The starting design is a minibinder of 63 residues, arranged as two helices and set against translation initiation factor 5A from Candidatus Lokiarchaeota. At the outset, it has no reliably defined position on the target.

Target sequence (possibly one domain of the protein): MARKTANNLKKGNYFIFEGEPYLVSTNDHSKSGKHGHAKSRIGCQGLFTKKKKSMTFTADTSLDVPEIEKKSGQLVDIDDQGQIVHVMDLETYETMELMYPFEEDELNLKKLEELMHDHDLQGETTIEFWTVMGKSFVTRVNLPK

Starting binder: DEEGLRMVAYAKAYLLQKHNRQLESLYENAPSDEEAEERAKELFAIFDAEEDALDDIEDELNQ

Every structure here, and every gain, loss or neutral effect, is a computational estimate rather than a measurement. Each variant is made from and compared with the template, the best design up to that point.

## N20L and L23M

The first variant combines N20L and L23M in helix 1, and it ranks worse than the starting design. One swap removes a hydrogen-bonding amide, and the other replaces a branched side chain with a more flexible one. Neither design has a dependable placement, so contacts cannot explain the decline. Both swaps are dropped.

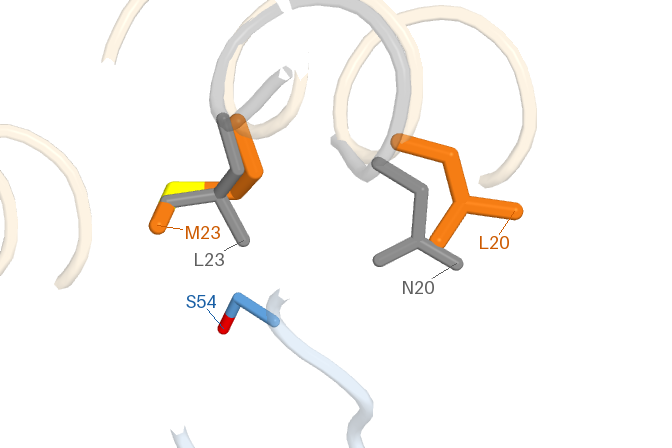
N20L and L23M near the target's S54, with the old binder laid onto the new pose, old side chains in gray, new ones in orange and target residues in blue. Dashes in these pictures mark polar contacts in a single prediction; the text follows the consensus of the predictions, so the two can differ.

## D55E

With D55E in helix 2, the design ranks about the same. The longer acid lies against G33 and H35 in a target loop and forms a hydrogen bond to the backbone of K34 between them. These contacts bring no predicted advantage, and the template keeps D55.

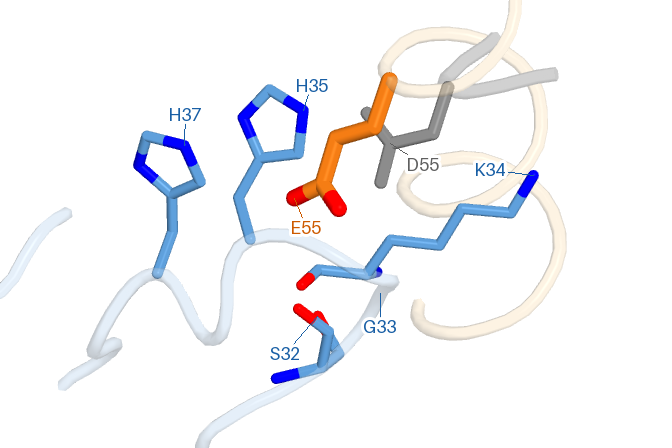
D55E beside the target's G33, K34 and H35.

## D55N

D55N also leaves predicted binding essentially unchanged. Asparagine keeps the size of aspartate without its charge, and the binder's position remains uncertain. The starting design is still the template.

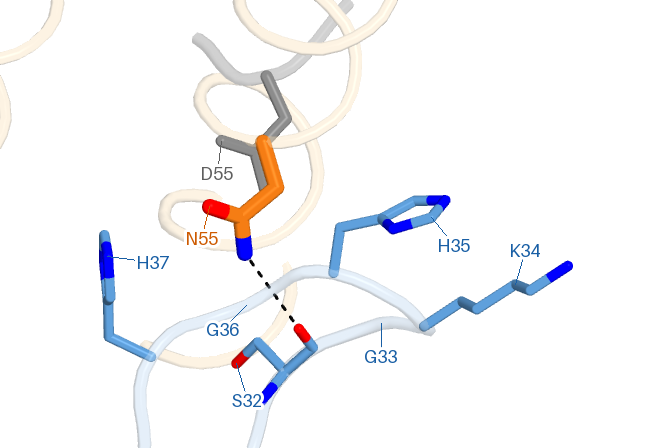
D55N with target residues S32 to H37.

## Y27F

Y27F, in helix 1, is predicted to bind more tightly. Where the tyrosine design had no settled placement, F27 rests on the target strand formed by K52, K53 and S54. Lysines offer long hydrocarbon stems beneath their charged tips, and a ring without a hydroxyl may sit more comfortably against them. This variant becomes the template.

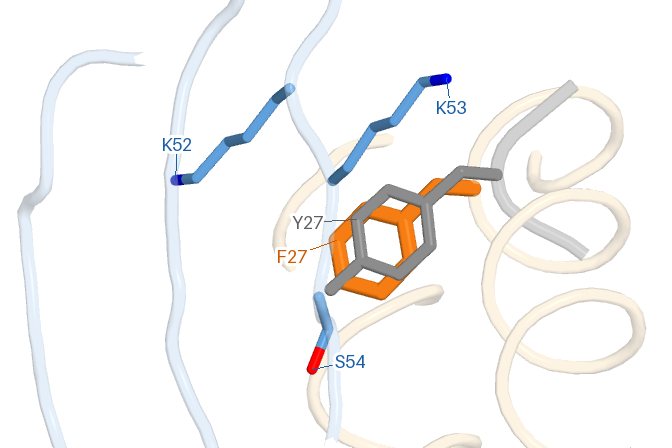
Y27F beside the target's K52, K53 and S54.

## D52E and D55E

Lengthening two acids in helix 2, through D52E and D55E, yields a design that ranks level with the template. The binder's D52 lies against the target's G33 and K34 and bonds to the K34 backbone, whereas E52 only grazes that lysine. E55 retains a backbone hydrogen bond to K34 and touches G33, but gives up the contacts of D55 with the target's H35 and H37. The binder's D56 also leaves K34. The thinner grip on the loop carries no clear predicted cost, and neither swap is kept.

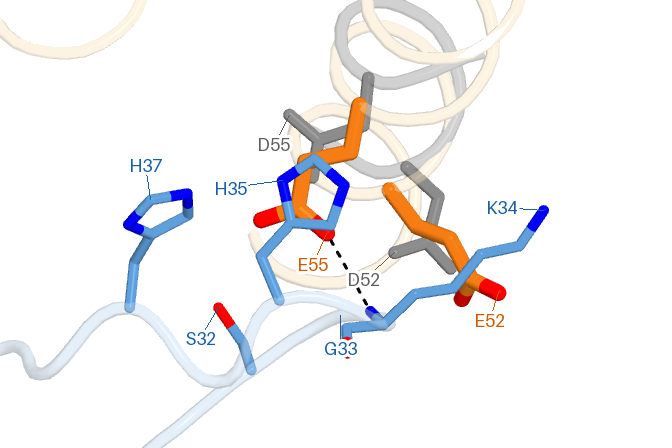
D52E and D55E along the target loop containing G33, K34, H35 and H37.

## D48L and D55E

The pairing of D48L with D55E ranks far better. The binder's D48 gives up a salt bridge to the target's R41, and L48 settles against S30 and K39 instead. E55 still touches the target's H35 but lacks the hydrogen bonds that D55 made to the loop.

The binder also shifts. Its H19 now contacts and hydrogen-bonds to the target's T56, and its D33 pairs with the target's K52. In exchange, binder residues E24, E37 and E51 lose polar links to the target's K53, K52 and S32, respectively. Since D55E was neutral in earlier variants, the nonpolar leucine is the likelier source of the gain, although it is not tested alone. Both swaps enter the template.

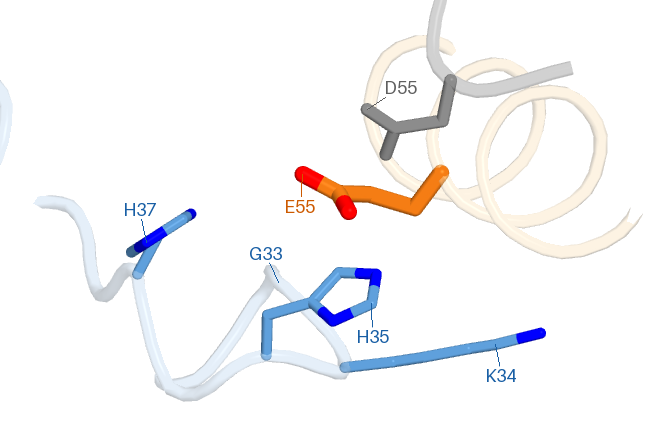
D55E beside the target's G33, K34, H35 and H37.

## D56W

D56W is expected to be a much weaker binder. In the template, D56 forms a salt bridge with the target's K34; with tryptophan there, the binder no longer has a reliable placement. A large neutral ring is probably a poor substitute for an acid facing this lysine, and D56 stays.

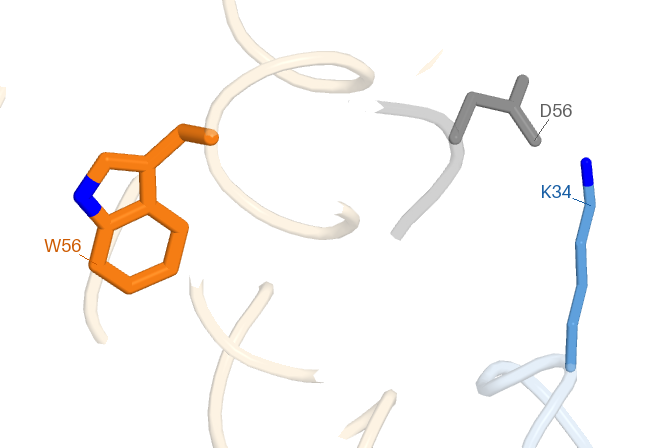
D56W near the target's K34, with the variant laid onto the earlier design's pose.

## L48E

L48E ranks far worse than the template. Glutamate forms a hydrogen bond to the target's S30 and a salt bridge to R41, replacing the leucine's packing on S30 and K39. The binder's H19 loses the target's T56, and its D33 loses K52. Both acids tried at position 48 pair with R41, yet the leucine design outranks both, which suggests that nonpolar packing here seats the binder better than a charge pair does. L48 is retained.

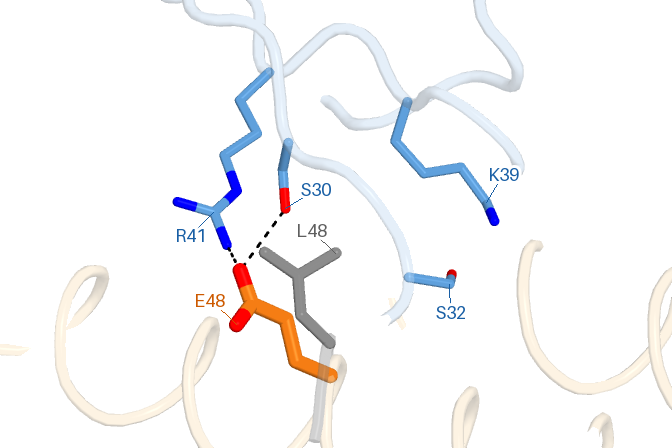
L48E among the target's S30, S32, K39 and R41.

## H19F

Predicted binding is weaker with H19F in helix 1. Phenylalanine still lies against the target's T56 but cannot reproduce the histidine's hydrogen bond, and the binder's F44 loses touch with that threonine. New contacts from the binder's E51 and E55 to the target's S32 and G36 apparently do not compensate. The template keeps H19.

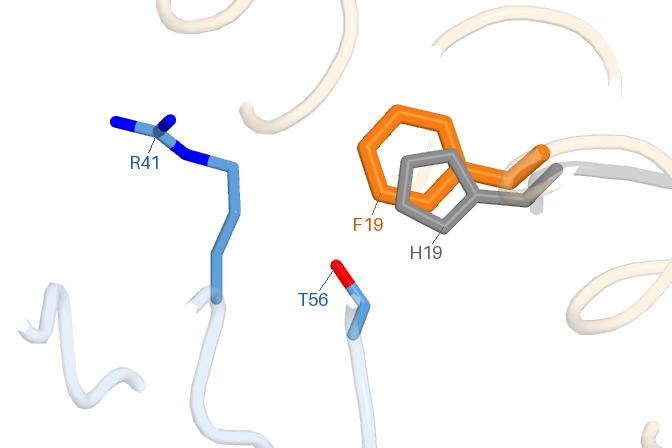
H19F with the target's T56 and R41.

## N20F and E51I

Together, N20F and E51I are predicted to bind far more weakly. The binder's N20 touches the target's T56 and hydrogen-bonds to its backbone, while E51 forms a salt bridge with the target's K39. Neither replacement can make such a polar link, and the variant's position becomes uncertain. The cost cannot be divided between the swaps, and both are discarded.

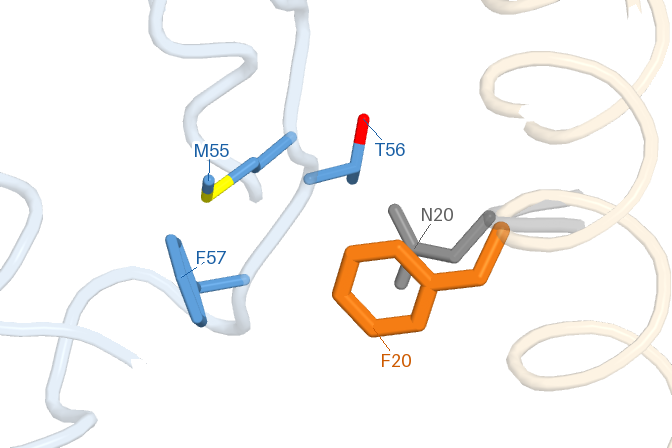
N20F near the target's M55, T56 and F57, with the variant laid onto the earlier design's pose.

## F44L

F44L, in helix 2, ranks worse. The phenylalanine spans the target's D28, S30, K39, R41 and T56, whereas leucine reaches only R41. The binder's L48 also loses the target's K39, although its D52 gains contact with G33. Being nonpolar seems insufficient here, since covering these neighbouring strands appears to take a broad ring. F44 remains.

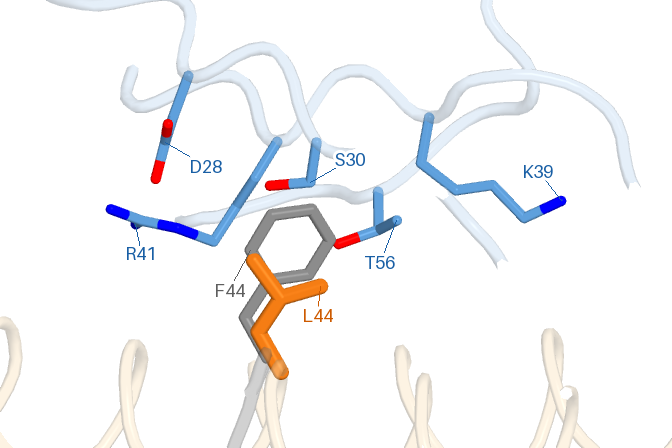
F44L facing the target's D28, S30, K39, R41 and T56.

## E37K and E58P

A variant carrying E37K and E58P is expected to be a far weaker binder. E37K reverses the charge of a residue that pairs with the target's R41. E58 only brushes the target's H35, but proline lacks the backbone NH that a helix normally uses and could distort helix 2. Either might explain why no dependable placement emerges. The template is unchanged.

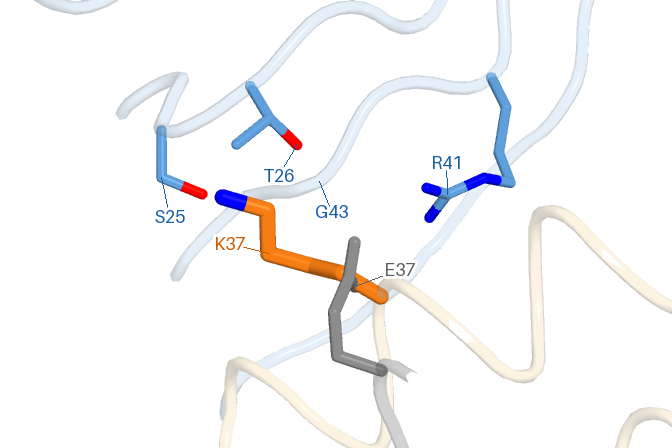
E37K near the target's T26 and R41, with the variant laid onto the earlier design's pose.

## E37I and A40K

The combination of E37I and A40K ranks far worse. Both binder positions face the target's R41, E37 through a salt bridge and A40 through close packing. The swaps remove the acid and put a long, positive side chain beside the arginine, and the binder loses its defined position. Lost attraction, repulsion and crowding are all plausible causes, and neither swap is adopted.

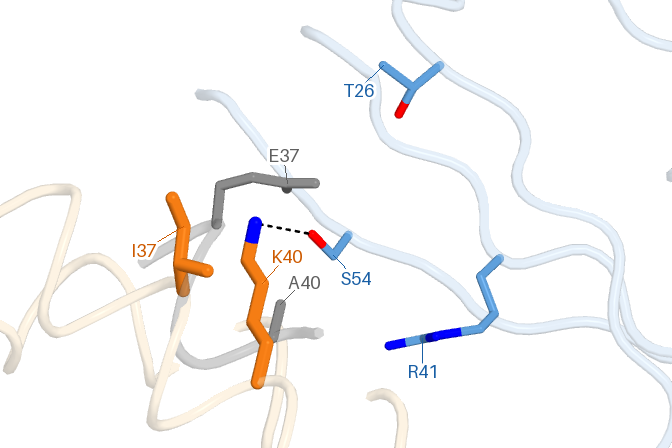
E37I and A40K with the target's T26, R41 and S54.

## E51W

The E51W variant is expected to be a stronger binder. Tryptophan trades the glutamate's salt bridge with the target's K39 for packing against the same lysine, whose stem and charged tip can both interact favorably with an aromatic face. The binder's F47 also gains contact with the target's T56, and its E55 forms a hydrogen bond to H37. As at position 48, packing appears to serve better than a charge pair. W51 joins the template.

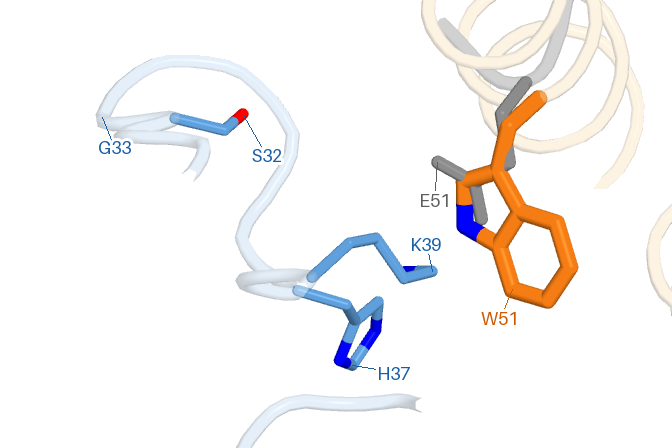
E51W beside the target's S32, G33, H37 and K39.

## E38I and K41P

E38I with K41P ranks better. Neither glutamate nor isoleucine at binder position 38 makes a lasting target contact. The binder's K41 only skims the target's D28 and R41, whereas P41 sits against the arginine. The binder's E37 switches from the target's R41 to K52, its D33 loses the salt bridge to that lysine, and its D52 gains a hydrogen bond to the target's S32.

Proline is usually costly in a helix, but a compact, uncharged residue may suit a spot next to arginine. The separate contributions are unknown, and both swaps are carried forward.

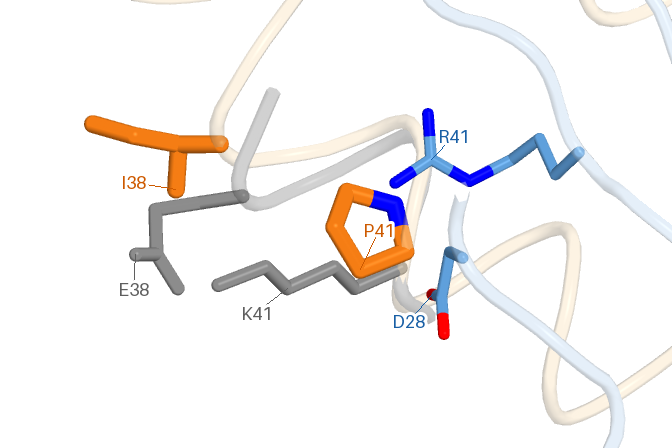
E38I and K41P with the target's D28 and R41.

## D33E and F44R

Predicted binding is much weaker when D33E is combined with F44R. D33E modestly lengthens a residue that touches the target's K52. F44R replaces the central ring with a positive charge facing the target's K39 and R41, and no reliable placement survives. Given the result with F44L, the arginine is the more plausible cause, though it is not isolated. Both swaps are set aside.

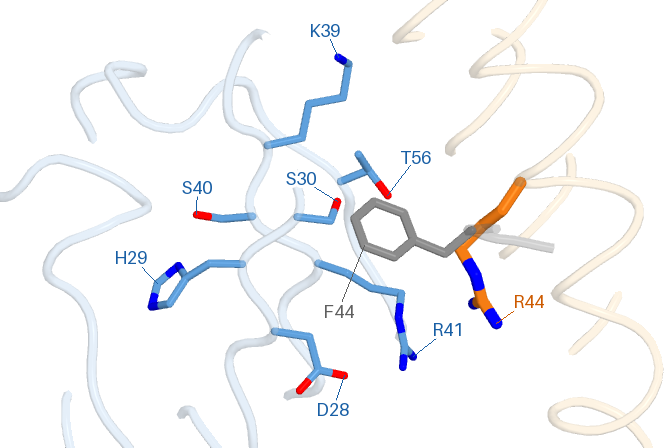
F44R facing the target's D28, S30, K39, R41 and T56.

## H19L

H19L ranks far worse. The histidine touches and hydrogen-bonds to the target's T56, while the leucine variant has no settled position. Both nonpolar replacements at binder position 19 fare poorly, pointing to a role for the hydrogen bond; phenylalanine may cost less because it preserves a flat ring. H19 is kept.

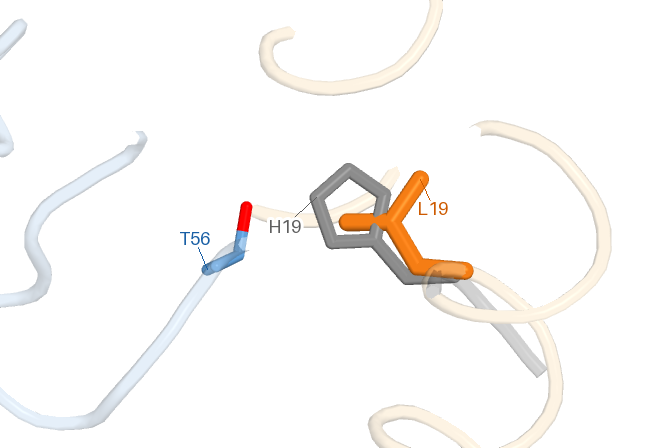
H19L near the target's T56, with the variant laid onto the earlier design's pose.

## P41K and F44V

With P41K and F44V, the design is predicted to bind far more weakly. The restored lysine hardly reaches the target's R41, and valine keeps only R41 from the broad patch that F44 covers. The binder's F27 and E37 lose the target's K52, its A40 leaves R41, and its E37 ends up near the like-charged D28 of the target. Salt bridges return from the binder's E24 and D33 to the target's K53 and K52, but do not offset the losses. The result fits a need for bulk at position 44, although P41K may contribute. Neither swap is kept.

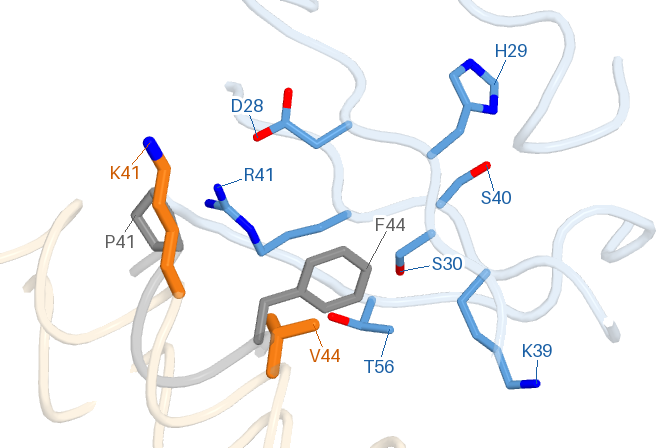
P41K and F44V with the target's D28, S30, K39, R41 and T56.

## What the target asks of a binder

The best design overall carries Y27F, E38I, K41P, D48L, E51W and D55E. It ranks far better than the starting design and has a confidently predicted interface.

Final binder: DEEGLRMVAYAKAYLLQKHNRQLESLFENAPSDEEAEIRAPELFAIFLAEWDALEDIEDELNQ

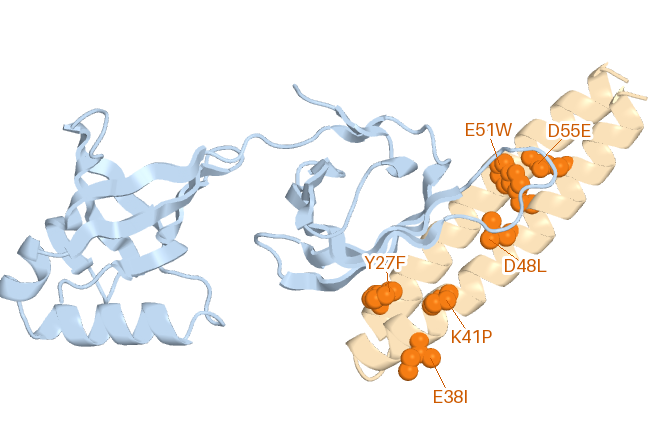
The final complex, with the target in pale blue, the binder in pale orange and the side chains that differ from the start as orange spheres.

The predictions favor nonpolar packing at the centre of the interface, even against charged target residues. On helix 2, this means a broad ring at position 44, leucine at 48 and tryptophan at 51, which together with F47 cover the target's surface around S30, K39, R41 and T56. The compact binder residues A40 and P41 sit against the target's R41.

On helix 1, the favored design lays L23 and F27 along the target strand from K52 to M55, with L16 on T56. Its H19 and N20 supply hydrogen bonds to that threonine, with the evidence clearest for H19. Acids occupy the edges: the binder's E37 and D56 pair with the target's K52 and K34, while its D52, E55 and D59 hydrogen-bond to the target's S32, H37 and H35, respectively. Position 55 appears tolerant of conservative change.

The predictions weigh against smaller side chains at binder position 44, acids at 48, nonpolar replacements at 19 and tryptophan at 56. Less directly, because the evidence comes from paired swaps, they discourage positive charges at binder positions 37, 40, 41 and 44, which all lie near the target's R41.